A binder for this site on a bacterial aminoacyltransferase faces a mixed chemical problem. The helical surface presents aromatic and aliphatic side chains beside a cluster of carboxylates, with basic residues scattered among them. The binder must cover the nonpolar parts while making up for the water it strips from the charged ones.

The target sequence is: MTSRDEYVQKLKAQLEQWNAEAGKWEAKAKSAEAGMKAEYEKHLEQWRARRDEALYQMRLLQNASADAWTEMMRGADEAWERMQEAFSSARSKFEKK

The starting binder is a nanobody: QVQLQESGGGLVQPGGSLRLSCTASESMSNIKFEGWYRQISGKERELVARILLHFHITDYSDSVKGRFTITRDNTKNTVYLQMNSLKRGDTAVYYCNAYVRGRGGSEDIWGQGTQVTVSS

Numbering runs sequentially along each chain, not by an antibody scheme. All structures and changes in binding here come from computation, not experiment. Each step mutates the parent, meaning the best design so far.

## Step 1: F55S

In the binder's CDR2, F55 rests against target Y7, K10 and L11, and makes a backbone hydrogen bond with K10. Here F55S sharply lowers predicted binding. The variant cannot be placed on the target with confidence. Serine is probably too small and polar to cover the surface under the ring.

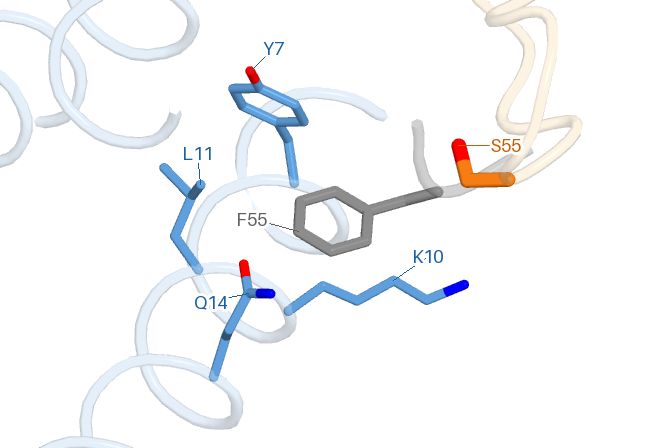
F55S near target Y7, K10 and L11, with the variant laid onto the parent's pose (old side chain gray, new orange, target blue). Only one of the repeated predictions is pictured each time, with dashes for its possible hydrogen bonds; the text counts only contacts that most of the models share.

## Step 2: L52I

L52, also in CDR2, touches target Y7 and M73. Carrying L52I, the binder is predicted to bind far better, and it becomes the parent. Isoleucine keeps both partners, while hydrogen bonds from binder F55 and Y99 disappear. The contacts do not explain the gain, though branching nearer the backbone may improve the fit.

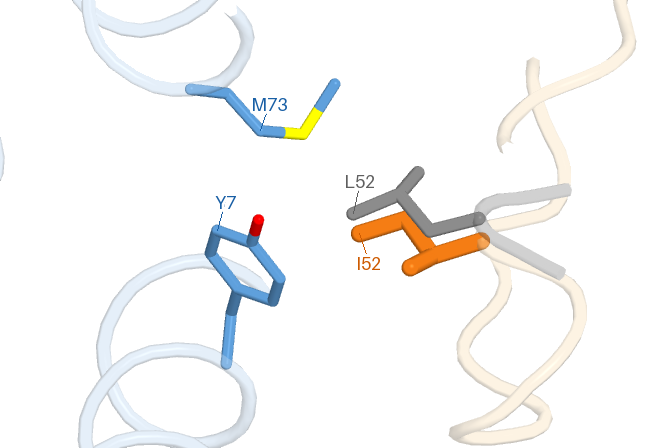
L52I beside target Y7 and M73.

## Step 3: F33Y, F55L and D59Y

F33 in CDR1 lies across target M73, R74 and D77. F55 covers Y7, K10 and L11, and D59 in CDR2 hydrogen-bonds to S3 and touches W69. The computed outcome of the three mutations is a loss in binding. The pose shifts: Y33 retains only D77, L55 moves to Q14, W18, W80 and Q84, and Y59 meets S3, R4, Y7 and M73. No single mutation can be blamed.

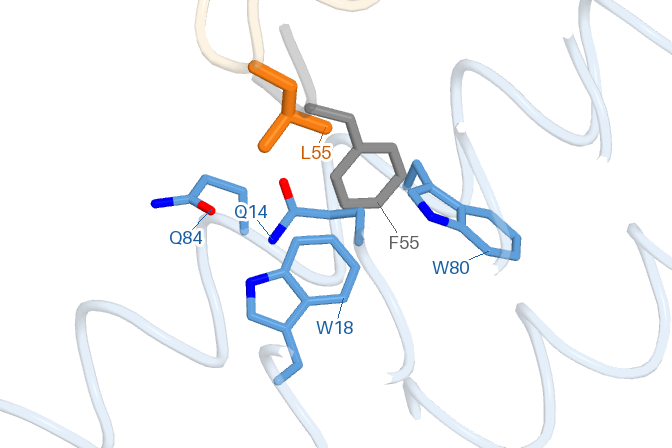
F55L near target Q14, W18, W80 and Q84, with the parent laid onto the new pose.

## Step 4: F33P, Y99R and D108W

F33 contacts target M73, R74 and D77. In CDR3, Y99 leans on R74 and D108 forms a salt bridge with it. Introduced together, these mutations produce a large predicted loss. In a shifted pose, R99 pairs with D77 and E81, W108 touches R74, and P33 has no stable partner. The new ion pairs apparently cannot repay what is removed.

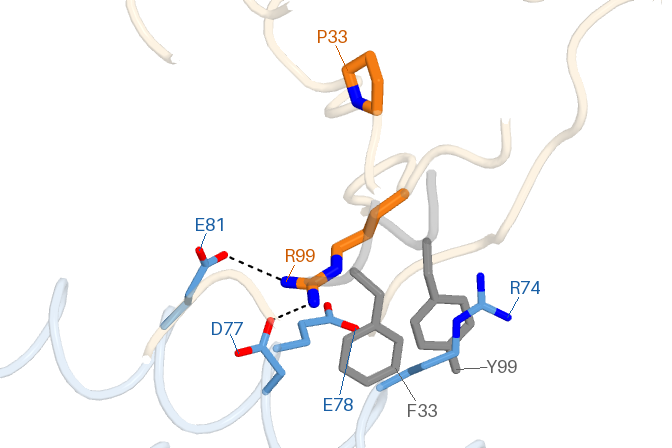
Y99R and F33P near target R74, D77 and E81, with the parent laid onto the new pose.

## Step 5: N97Q

N97 in CDR3 only grazes target R74. N97Q counts as a loser for predicted binding. Glutamine makes equally little contact, but binder K32 loses its salt bridge to D77, so the effect may be indirect.

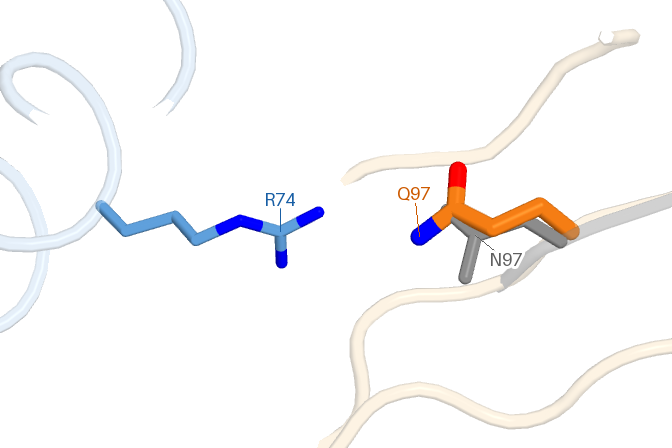
N97Q near target R74.

## Step 6: T58V, N97Y and R101K

T58 in CDR2 makes a backbone hydrogen bond with target S3, N97 skims R74, and R101 in CDR3 pairs with E78 and E81. The variant's affinity is estimated to be far below the parent's. Y97 gains a hydrogen bond to R74, but V58 nearly leaves S3 and K101 keeps only E81. Lysine may span carboxylates less well than arginine, though its share is not isolated.

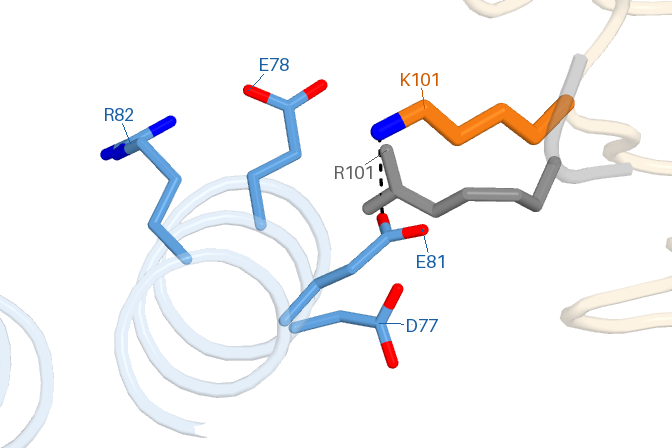
R101K among target D77, E78, E81 and R82.

## Step 7: I57L

I57 in CDR2 sits against target S3, E6 and Y7. Here I57L lowers predicted binding. Leucine touches E6 and K10, giving up S3 and Y7. The side chains are isomers, which suggests that shape matters as well as hydrophobicity.

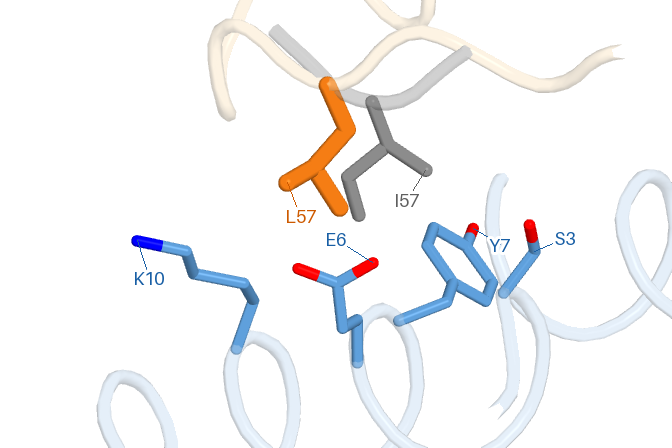
I57L beside target S3, E6, Y7 and K10.

## Step 8: Y99D

The ring of binder Y99 lies against target R74. Carrying Y99D, the binder is greatly impaired in modelled binding. Aspartate forms a salt bridge with R74, but binder F33 loses D77 and R50 loses M73. An exposed ion pair may be a poor exchange for a broad ring that supports neighbouring contacts.

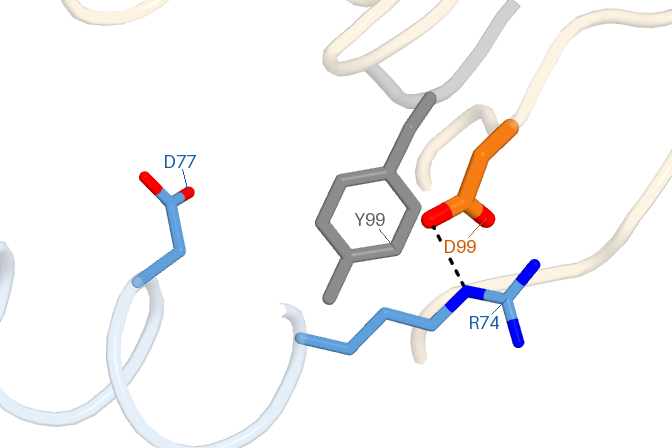
Y99D near target R74 and D77.

## Step 9: K32R, E34Q and T58L

In CDR1, K32 pairs with target D77 and E81, while E34 has no stable partner. T58 bonds to S3 through the backbone. The predicted outcome is an improvement, and all three mutations pass into the new parent. R32 lies against D77 and pairs with it, Q34 stays out of contact, and L58 keeps the backbone bond. Binder R101 also reaches D77. Removing a negative charge may suit this acidic site, but the credit cannot be divided.

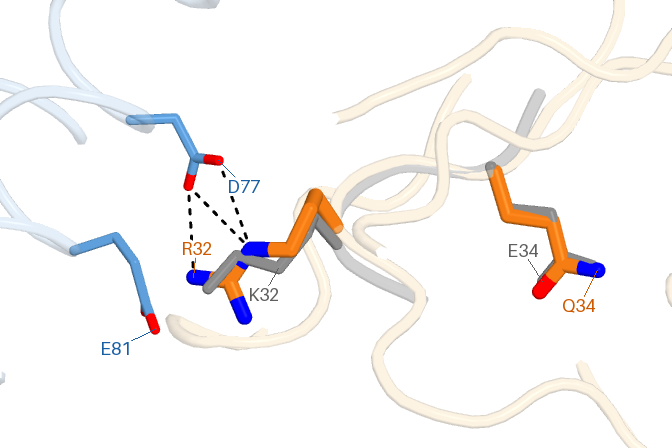
K32R and E34Q near target D77 and E81.

## Step 10: R32K, Y99L and R101S

Binder R32 pairs with target D77, Y99 contacts R74, and R101 bridges D77 and E78 while touching E81. Introduced into the parent, these mutations produce a steep fall in computed binding. K32 pairs with D77 and E81, and L99 still meets R74, but S101 hardly reaches E81. Losing the R101 salt bridges is a plausible cause, although not tested alone.

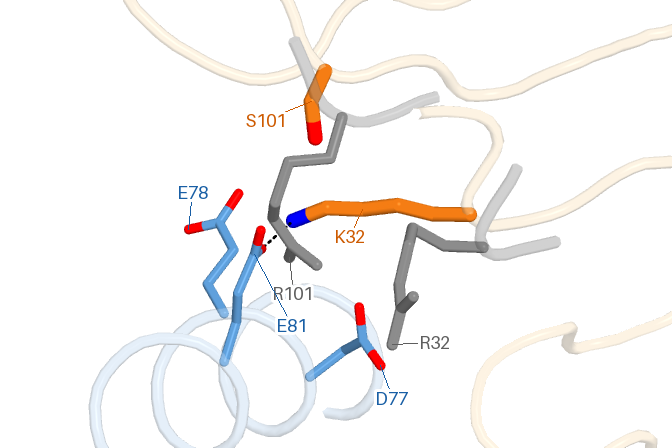
R32K and R101S near target D77, E78 and E81.

## Step 11: R50K

R50 in CDR2 hydrogen-bonds to target T70 and touches M73. R50K is best called neutral for predicted binding, and the parent stays. Lysine keeps M73, loses T70 and sits near the like charge of R74, while binder L47 picks up T70. The hydrogen bond seems dispensable, or is compensated.

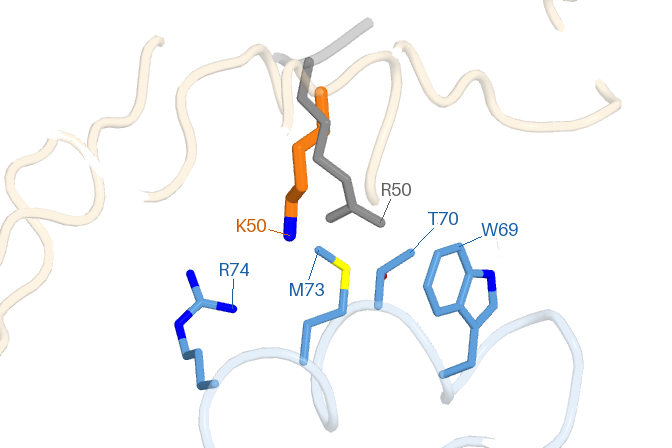
R50K beside target T70, M73 and R74.

## Step 12: F55Y, D59T and Y99R

Binder F55 covers target Y7, K10 and L11, D59 hydrogen-bonds to S3, and Y99 rests on R74. This variant's estimated affinity is far lower than the parent's. No reliable pose emerges, so there are no contacts to explain the result or separate the mutations.

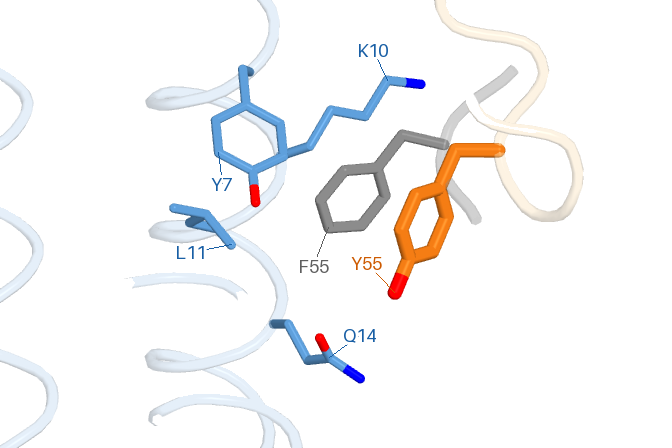
F55Y near target Y7, K10 and L11, with the variant laid onto the parent's pose.

## Step 13: H54R

H54 in CDR2 makes no lasting contact with the target. Here H54R raises predicted binding and is carried forward. Arginine forms salt bridges with D77 and E81, hydrogen-bonds to the D77 backbone and lies against W80. Binder R32 gains E81 too, although R101 gives up D77. Length and positive charge probably let an idle position reach the acidic cluster.

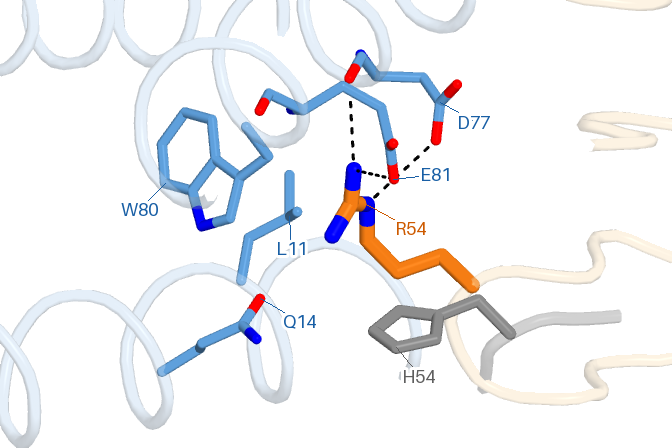
H54R beside target D77, W80 and E81.

## Step 14: R32Y

Binder R32 now pairs with target D77 and E81. Carrying R32Y, the binder is predicted to be severely impaired. Tyrosine touches D77 and E78 without salt bridges, and binder R101 loses its pairing with E78. A neutral ring appears unable to replace a cation among these carboxylates.

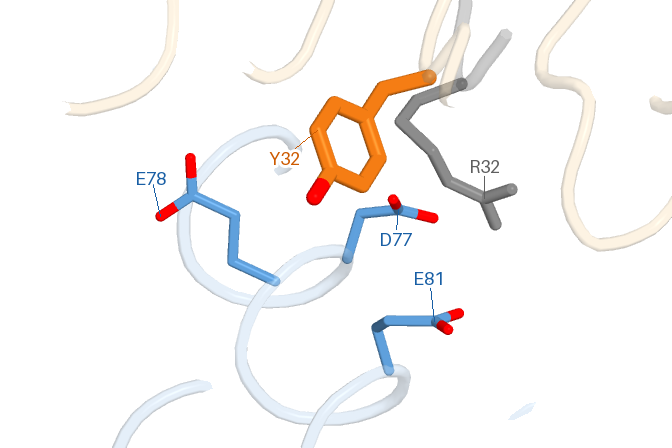
R32Y near target D77, E78 and E81.

## Step 15: F33H

Binder F33 spans target M73, R74 and D77. The modelled outcome of F33H is a large loss. Histidine retains only M73, and binder R32, R50 and R54 each lose some packing. The smaller, more polar ring probably fills this central space poorly.

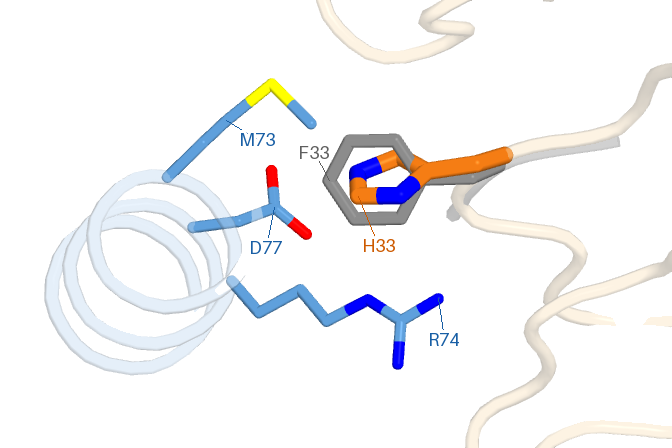
F33H beside target M73, R74 and D77.

## Step 16: N30H, Q34M and R54T

In CDR1, N30 brushes target E81 and Q34 has no stable contact, while R54 engages D77, W80 and E81. Introduced together, the mutations produce a large drop in predicted binding. H30 and M34 have no steady partners, and T54 scarcely reaches D77. Losing the arginine is the likeliest cause, given step 13, but the others may contribute.

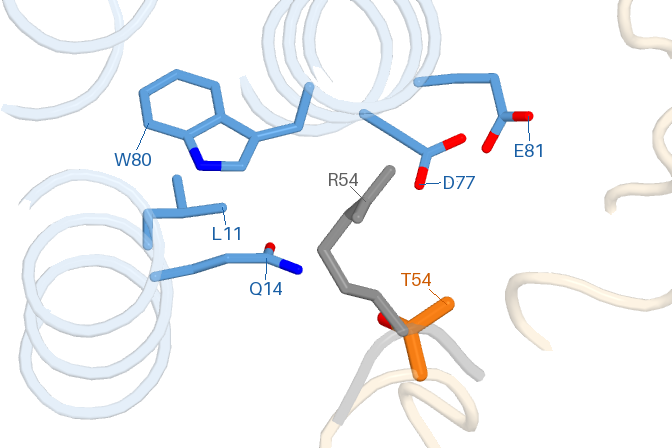
R54T near target D77, W80 and E81.

## Step 17: Y99P

Binder Y99 still lies against target R74. Y99P counts as a heavy loser for computed binding. Proline also touches R74, but binder R32 loses E81 and R50 loses M73, despite new salt bridges from R101. As with aspartate, removing the ring seems to unsettle other contacts, and proline may also constrain the loop.

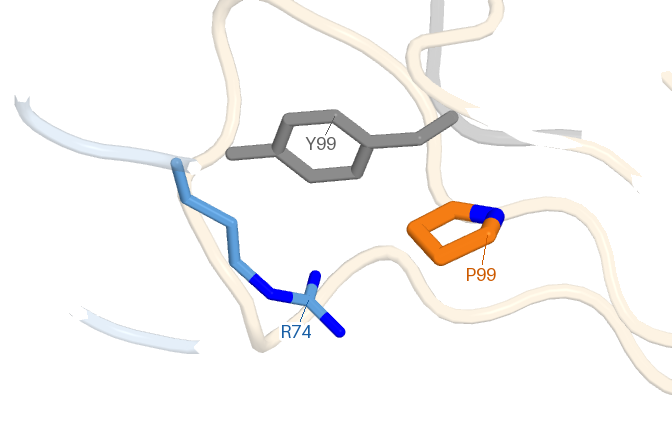
Y99P beside target R74.

## Step 18: I57E

Binder I57 contacts target S3, E6 and Y7. The I57E variant's affinity is estimated to be lower than the parent's. Glutamate keeps Y7 and forms a salt bridge with K10, but leaves S3 and E6. Like leucine, it turns toward K10, suggesting that isoleucine's original fit is worth more.

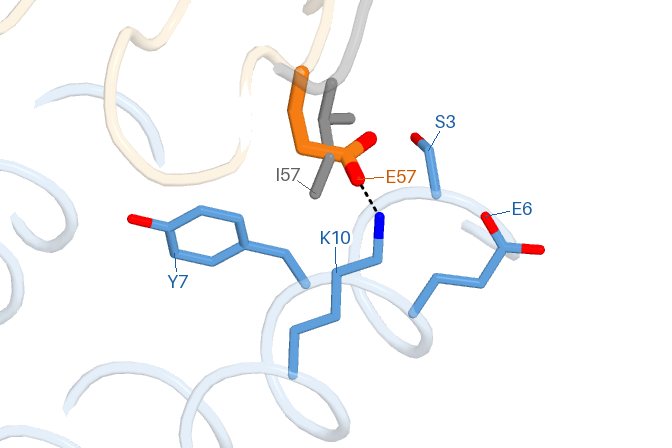
I57E beside target S3, E6, Y7 and K10.

## Step 19: F55L

Binder F55 rests against target Y7, K10 and L11. Here F55L, made alone, greatly lowers predicted binding. Leucine keeps K10 and L11 but loses Y7. Together with the serine result, this suggests that the patch needs the breadth of an aromatic ring.

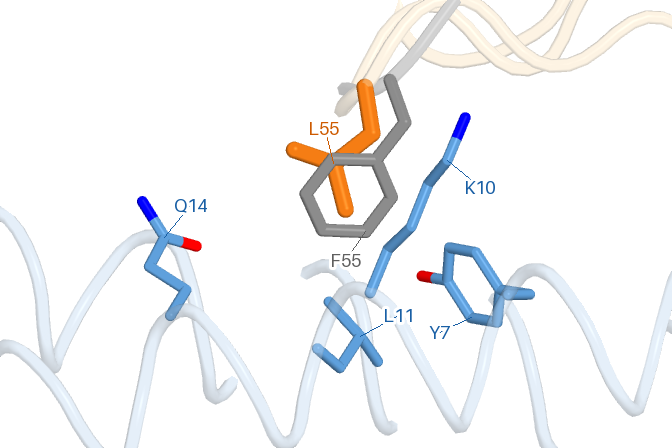
F55L beside target Y7, K10 and L11.

## The resulting design

The best design is that of step 13, carrying K32R, E34Q, L52I, H54R and T58L. It is predicted to bind far better than the start, with a confidently modelled interface.

Its sequence is: QVQLQESGGGLVQPGGSLRLSCTASESMSNIRFQGWYRQISGKERELVARIILRFHILDYSDSVKGRFTITRDNTKNTVYLQMNSLKRGDTAVYYCNAYVRGRGGSEDIWGQGTQVTVSS

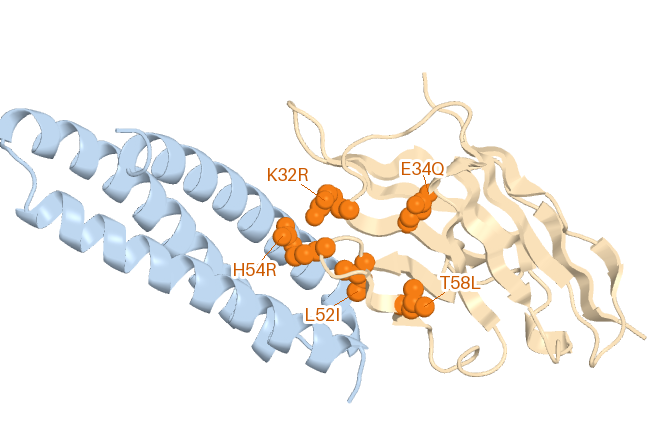
The whole final complex, with the target pale blue, the binder pale orange and side chains that differ from the start as orange spheres.

## What the target wants

The predictions favor closely fitted nonpolar side chains over target Y7, L11 and M73: phenylalanine at binder positions 33 and 55, and isoleucine at 52 and 57. For the acidic cluster of D77, E78, E81 and E85, they favor long cations, with arginine at 32, 54 and 101, though position 101 is never varied alone. Target R74 is met by the ring of Y99 and the carboxylate of D108. Position 50 accepts arginine or lysine.

They disfavor smaller replacements for the rings at 33, 55 and 99, neutral residues in place of the arginines facing the acids, and trading a good fit at 57 or 99 for a new salt bridge. Even conservative exchanges need care, since leucine and isoleucine are not equivalent at either 52 or 57.